A phenylalanine in a loop, flanked by a valine and a glutamate, marks this site on (R)-2-hydroxyglutarate dehydrogenase (hgdH) from Acidaminococcus fermentans. The binder is a 121-residue nanobody, numbered sequentially rather than by an antibody scheme. All structures and rankings here come from computed models of the interface, and none has been checked by experiment.

Target sequence: MKVLCYGVRDVELPIFEACNKEFGYDIKCVPDYLNTKETAEMAAGFDAVILRGNCFANKQNLDIYKKLGVKYILTRTAGTDHIDKEYAKELGFPMAFVPRYSPNAIAELAVTQAMMLLRHTAYTTSRTAKKNFKVDAFMFSKEVRNCTVGVVGLGRIGRVAAQIFHGMGATVIGEDVFEIKGIEDYCTQVSLDEVLEKSDIITIHAPYIKENGAVVTRDFLKKMKDGAILVNCARGQLVDTEAVIEAVESGKLGGYGCDVLDGEASVFGKDLEGQKLENPLFEKLVDLYPRVLITPHLGSYTDEAVKNMVEVSYQNLKDLAETGDCPNKIK

Starting nanobody: QLQLVESGGGLVQPGGSLRLSCAASGFDFSNYLMAWVRQPHGKGLEYIATISYSGTRTFYSDSVKGRFTISRDNAKNTLYLQMNSLKPEDTAMYYCARLVRTLEGITYDYKGQGTQVTVSS

Backbone model:
Amino acid sequence: MKVLCYGVRDVELPIFEACNKEFGYDIKCVPDYLNTKETAEMAAGFDAVILRGNCFANKQNLDIYKKLGVKYILTRTAGTDHIDKEYAKELGFPMAFVPRYSPNAIAELAVTQAMMLLRHTAYTTSRTAKKNFKVDAFMFSKEVRNCTVGVVGLGRIGRVAAQIFHGMGATVIGEDVFEIKGIEDYCTQVSLDEVLEKSDIITIHAPYIKENGAVVTRDFLKKMKDGAILVNCARGQLVDTEAVIEAVESGKLGGYGCDVLDGEASVFGKDLEGQKLENPLFEKLVDLYPRVLITPHLGSYTDEAVKNMVEVSYQNLKDLAETGDCPNKIK
Amino acid sequence: QLQLVESGGGLVQPGGSLRLSCAASGFDFSNYLMAWVRQPHGKGLEYIATISYSGTRTFYSDSVKGRFTISRDNAKNTLYLQMNSLKPEDTAMYYCARLVRTLEGITYDYKGQGTQVTVSS
Repeated sequence: MKVLCYGVRDVELPIFEACNKEFGYDIKCVPDYLNTKETAEMAAGFDAVILRGNCFANKQNLDIYKKLGVKYILTRTAGTDHIDKEYAKELGFPMAFVPRYSPNAIAELAVTQAMMLLRHTAYTTSRTAKKNFKVDAFMFSKEVRNCTVGVVGLGRIGRVAAQIFHGMGATVIGEDVFEIKGIEDYCTQVSLDEVLEKSDIITIHAPYIKENGAVVTRDFLKKMKDGAILVNCARGQLVDTEAVIEAVESGKLGGYGCDVLDGEASVFGKDLEGQKLENPLFEKLVDLYPRVLITPHLGSYTDEAVKNMVEVSYQNLKDLAETGDCPNKIK
Repeated sequence: QLQLVESGGGLVQPGGSLRLSCAASGFDFSNYLMAWVRQPHGKGLEYIATISYSGTRTFYSDSVKGRFTISRDNAKNTLYLQMNSLKPEDTAMYYCARLVRTLEGITYDYKGQGTQVTVSS
């Protein structure tokens, strides 16, 4: 089985090779994304492709894949919106995805951003990088053991975040639209209003549902404690970016951390140093550093997450090829 | 054993009001996210209102926001939809649905037989 893997960085190559020892595929890894006719034509002579979120399996590229004799479309992502699923089904492509790869990777990044904001480490280290070692009142911090941490969304990632903060000594409360069993040792499930009223730190781990719109609205922010910290490592659309900027500017939020932005494709993955950003809201967010921390969608860029993405993708291909089905089939 | 039984539909004039009820049995109603979904004749299902397990959070589609109110009474295992300012476009079969979290997101795993709402002069 010949497999073309798109969007593979050099640091990921050893993981692709190691995982393949149990499968024995003839793999080719390229740094290119599926985004042009030329990159679609790279699949000539291949049986299967493994995509990333910056790969676009649109009608044009799917037509090329059909002509080339590609049989299987795998994506090492939890999101599948980059694939025209309806058209791919029309052309007869079996497809599979990776619904979960490391809740710990995402939760850890959220905890890291919250702690950097709580302890003012971005502010302090940016000053010491310029040889300024003076201590000022802005560096004075609350210890996390004296904080209430609110977790919005108690799925797999949110529960890991709750466990980590609990292990650090915080009081942990959480909210979900379902009653969540089995969390009592590390988290008290409460209403959203109680999370907003009591939390010194709020971390967002809810799914995005388009019909529901943003979770973090101006009303959400108004109900938060003055000076509280907000972190979003889930989906950019969960947060009203303009509202968050206003809240940081006014001091309503003491800090904001994110790994995602609504419209992030315009900036993430690019070197724009010295340039004005086209999106004025992103320009304002960058200017609010160090009260605003932005990481460029790094939540899954870890050893364990990449290993799981690749292993599950290889297993999905095996299952599809042997039986025509798999647990992670895109339906 | 699991049942969702809708009632309260009927014929109503534009601008009128109706209140739908859904009696739930055979499961622990108070643990579940619940929804009203509707299906106009010859069209697909539309999620119109969703309510959290405790009733403290509600979500509405743009087509009904401001006119419809979802509520629940966990002591009576009953879901409600108050529909005001009804329009001909609201004509549909209305279903009570129990929602679950899946790998693909949140969707229903069970809906009732439905109750017809017809808005016509």

Each variant makes one substitution in the best design so far and is compared with it.

## Variant 1: L103T

Problem: Leu103 lies in CDR3, the nanobody's third binding loop. What does a smaller, polar threonine do there?

Solution: L103T ranks about the same and is not kept. Threonine rests against target Pro99, as leucine does. Binder Tyr53 and Glu104 gain contacts with target Val177 and Phe97, respectively, without evident benefit.

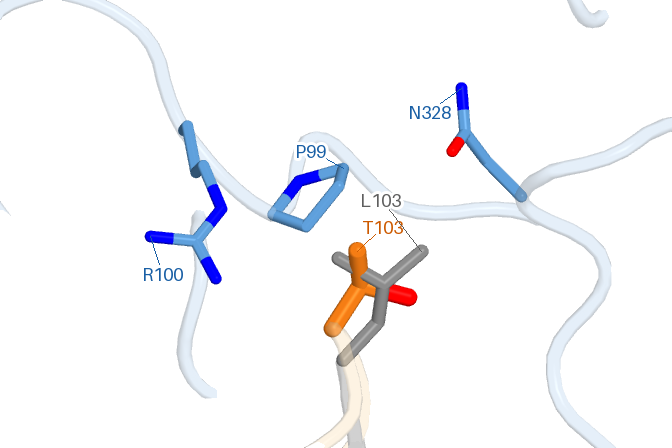
L103T near target Pro99, with the old side chain gray, the new one orange and target residues blue. Each close-up shows one of several predicted models, with close polar atoms joined by dashes; the description keeps to bonds found in a majority of the models.

## Variant 2: L103A

Problem: What if the same leucine is trimmed to alanine?

Solution: L103A ranks better and is carried forward. Alanine still touches target Pro99, suggesting that a methyl group is enough here. Binder Tyr53 gains contact with target Val177, but it does so with threonine too, so the contacts leave the improvement unexplained.

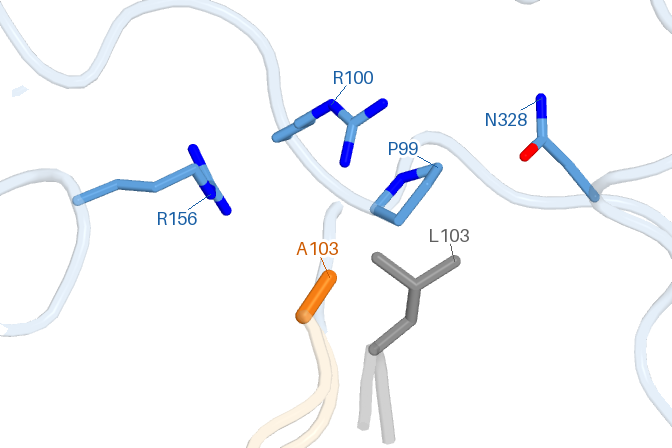
L103A with target Pro99, Arg100, Arg156 and Asn328.

## Variant 3: D28R

Problem: D28R reverses a charge in the binder's CDR1. How does the design respond?

Solution: Predicted affinity is far lower, so Asp28 stays. The aspartate forms a salt bridge with target Lys181, whereas the arginine variant cannot be placed reliably. Putting a positive charge beside that lysine probably turns attraction into repulsion.

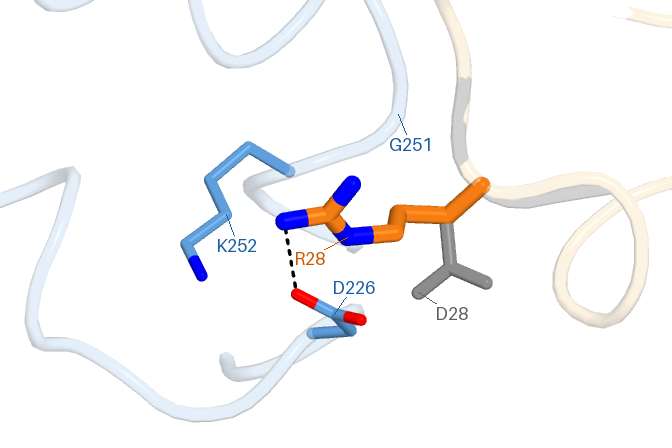
D28R, with the previous binder overlaid on the variant, near target Asp226, Gly251 and Lys252.

## Variant 4: F59L

Problem: Binder Phe59 sits at the far end of CDR2. How does leucine, hydrophobic but not aromatic, compare?

Solution: F59L ranks far worse and is dropped. The phenyl ring lies against target Val177 and Asn212, and without it no convincing binding mode emerges. Leucine may lack the broad face needed to cover both.

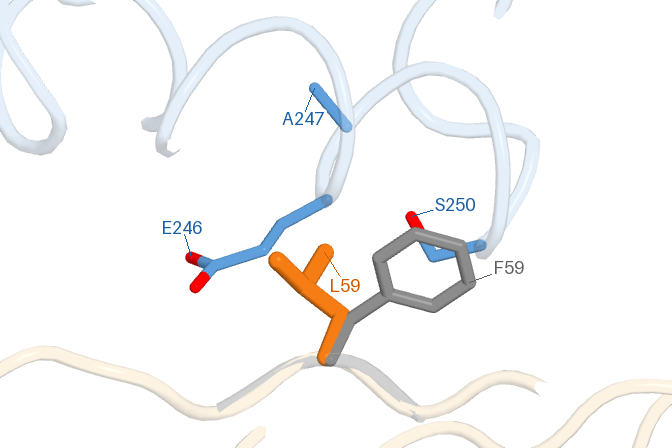
F59L, with the previous binder overlaid on the variant, near target Glu246, Ala247 and Ser250.

## Variant 5: R101Q

Problem: What follows when neutral glutamine replaces Arg101 in CDR3?

Solution: R101Q is computed to be unfavorable, and arginine remains. Arg101 forms a salt bridge with target Asp176 and leans on Gly155 and Phe178. With glutamine, the nanobody sits differently and the side chain only grazes target Arg156. The lost charge pair and packing probably help set the orientation.

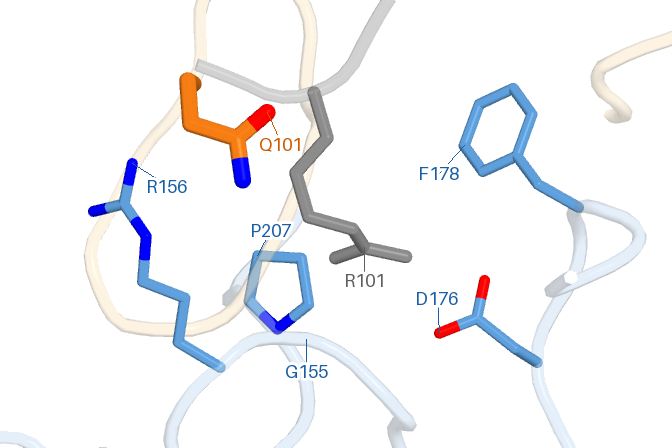
R101Q with target Gly155, Arg156, Asp176 and Phe178.

## Variant 6: F59M

Problem: Methionine is longer and more flexible than leucine. How does it fare at binder position 59?

Solution: Predicted affinity falls sharply with F59M, which is set aside. The modelled complex becomes uncertain, leaving no dependable counterpart to the ring's contacts with target Val177 and Asn212. Hydrophobicity alone seems insufficient here.

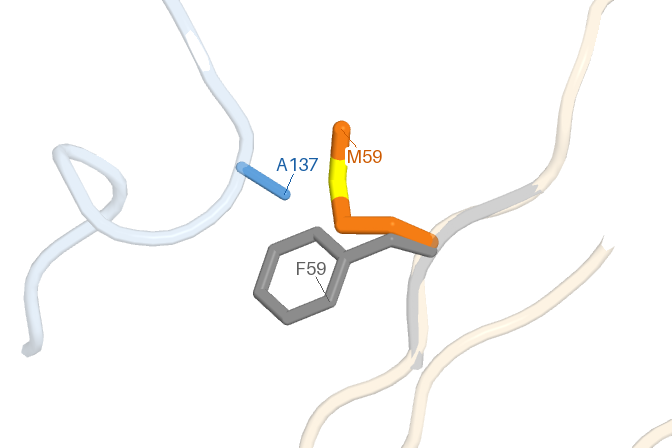
F59M, with the previous binder overlaid on the variant, near target Ala137.

## Variant 7: F59W

Problem: What happens when binder Phe59 becomes the bulkier tryptophan?

Solution: F59W ranks better and becomes the best design so far. Trp59 keeps the contacts with target Val177 and Asn212. Elsewhere, binder Tyr32, Tyr47 and Ile106 now meet target Phe178, Glu211 and Ile209, respectively. Given the leucine and methionine results, a flat aromatic face appears important, and the larger one may seat the whole nanobody more snugly.

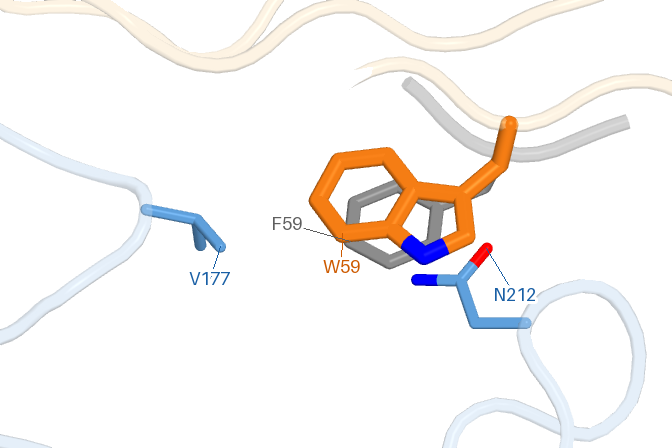
F59W with target Val177 and Asn212.

## Variant 8: L33K

Problem: L33K puts a positive charge at the end of CDR1. What is the effect?

Solution: The substitution is computed to be highly unfavorable, so Leu33 is retained. Leucine nestles against target Val177 and Phe178, while the lysine variant has no well-defined placement. Although acidic residues flank this nonpolar pair, burying a charge against it is likely costly.

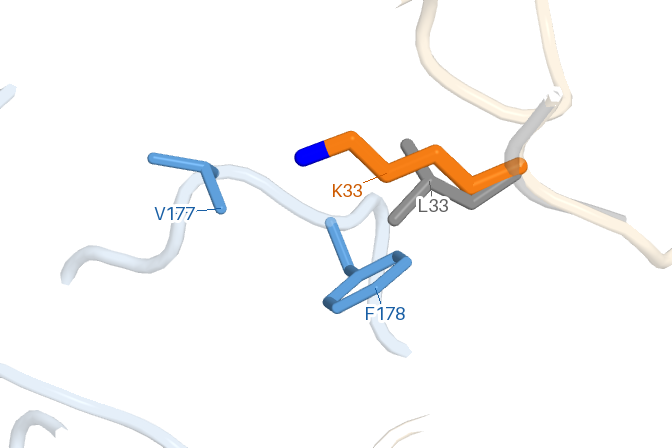
L33K, with the previous binder overlaid on the variant, near target Val177 and Phe178.

## Variant 9: R101D

Problem: How does the design rank with a negative aspartate in place of binder Arg101?

Solution: It ranks worse, and R101D is discarded. The bridge to target Asp176 and the contacts with Gly155 and Phe178 give way to another arrangement, in which Asp101 pairs with target Arg156. A new salt bridge need not repay the loss of the original interactions.

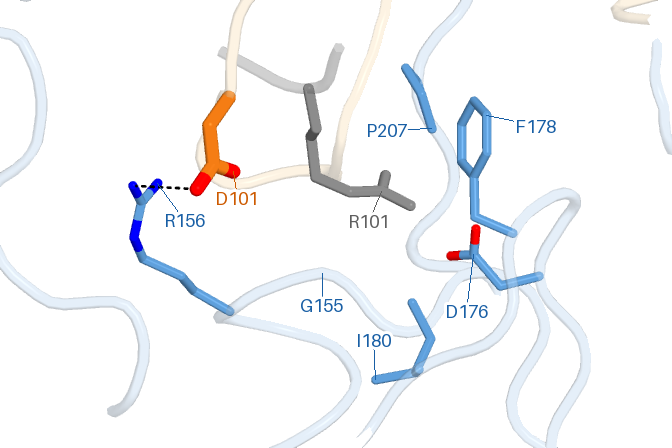
R101D with target Gly155, Arg156, Asp176 and Phe178.

## Variant 10: N31M

Problem: In CDR1, what comes of exchanging polar Asn31 for methionine?

Solution: Predicted affinity is essentially unchanged, and N31M is not adopted. Both residues touch target Glu179 and share a backbone-to-backbone hydrogen bond with it. Methionine also reaches target Lys181, and binder Tyr53 gains a hydrogen bond to target Gln189, but binder Arg101 loses contact with target Gly155. These changes may cancel.

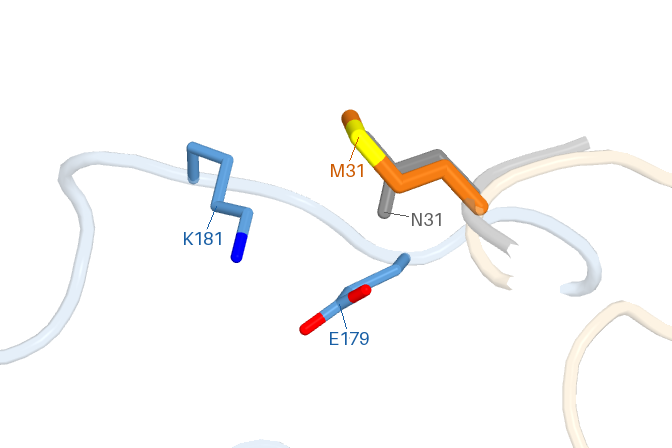
N31M with target Glu179 and Lys181.

## Variant 11: N31S

Problem: And if binder Asn31 becomes serine?

Solution: N31S is computed to be favorable and is kept. The backbone hydrogen bond with target Glu179 persists, and simple packing gives way to a further hydrogen bond to that residue. A short hydroxyl side chain suits a carboxylate partner, which may outweigh the new proximity of binder Asp28 to the like-charged Glu179.

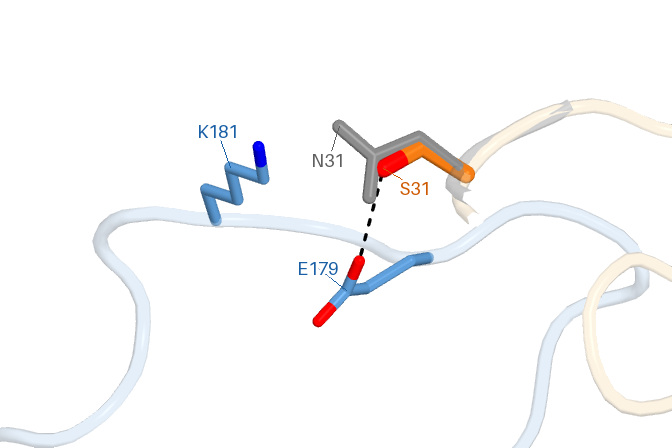
N31S with target Glu179 and Lys181.

## Variant 12: R101Q

Problem: With Trp59 and Ser31 now in the binder, what does R101Q do?

Solution: This time it ranks far worse, so Arg101 stays. The nanobody again shifts, trading arginine's contacts with target Asp176, Gly155 and Phe178 for a glancing touch on target Arg159. The gains elsewhere apparently cannot stand in for this anchor.

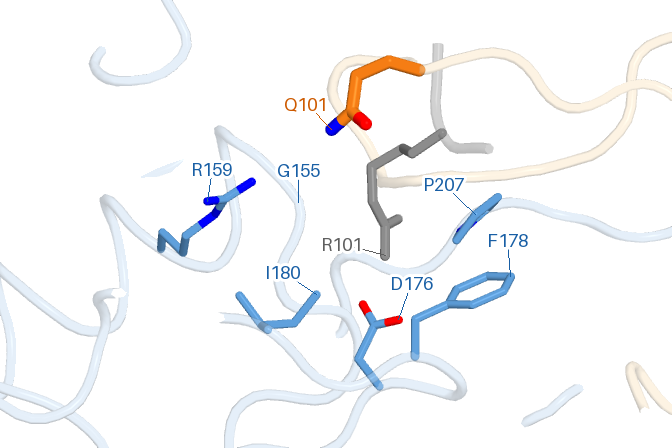
R101Q with target Gly155, Arg159, Asp176 and Phe178.

## Variant 13: I106M

Problem: Ile106 is a branched hydrophobic residue in CDR3. How does unbranched methionine compare?

Solution: I106M ranks slightly worse and is left behind. Isoleucine touches target Phe178, Pro207 and Ile209, but methionine misses the proline. Binder Arg101 and Glu104 also lose their respective packing against target Phe178 and Phe97. A new hydrogen bond from binder Trp59 to the backbone of target Asn212 seems not quite to compensate.

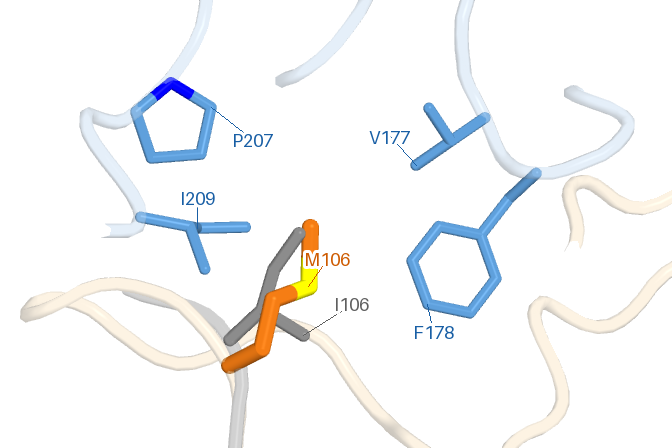
I106M with target Phe178, Pro207 and Ile209.

## Variant 14: I106Y

Problem: What about an aromatic tyrosine at the same position?

Solution: Predicted affinity is higher, and I106Y joins the design. Tyrosine retains target Phe178, Pro207 and Ile209 as partners and adds Val177. Its ring plausibly covers this hydrophobic patch more fully, enough to offset the lost contact between binder Glu104 and target Phe97.

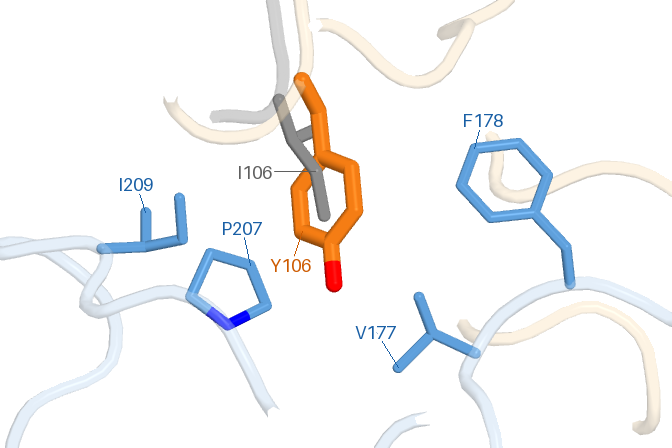
I106Y with target Val177, Phe178, Pro207 and Ile209.

## Variant 15: Y53V

Problem: What results when compact valine replaces Tyr53 in CDR2?

Solution: Y53V ranks far worse and is rejected. Tyr53 makes a backbone-to-backbone hydrogen bond with target Val177 and spreads across Val177, Phe178, Glu179 and Gln189. The valine variant yields no trustworthy complex. Valine could in principle form the same backbone bond, so the missing side-chain coverage is the likelier cause.

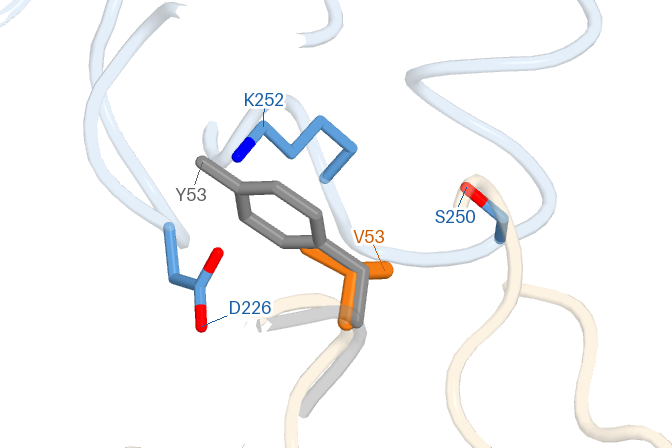
Y53V, with the previous binder overlaid on the variant, near target Asp226, Ser250 and Lys252.

## The resulting design

The best design overall combines L103A, F59W, N31S and I106Y, and it ranks far better than the start, with a confidently predicted interface.

Final nanobody: QLQLVESGGGLVQPGGSLRLSCAASGFDFSSYLMAWVRQPHGKGLEYIATISYSGTRTWYSDSVKGRFTISRDNAKNTLYLQMNSLKPEDTAMYYCARLVRTAEGYTYDYKGQGTQVTVSS

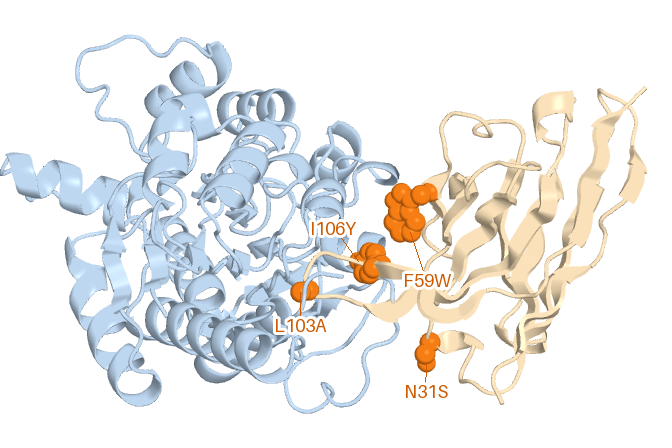
The final complex, with the target pale blue, the binder pale orange and side chains that differ from the start as orange spheres.

The predictions favor a binder that surrounds target Val177 and Phe178 with nonpolar and aromatic side chains: leucine at 33, tyrosine at 53 and 106, and tryptophan at 59. Around this core, they favor matched polar partners, with binder Arg101 facing target Asp176, binder Asp28 facing target Lys181, and binder Ser31 hydrogen-bonding to target Glu179. At binder position 103, beside target Pro99, a small alanine suffices.

The computed rankings argue against giving up the rings at 53 or 59, placing lysine at 33, reversing the charge at 28, or removing the arginine at 101.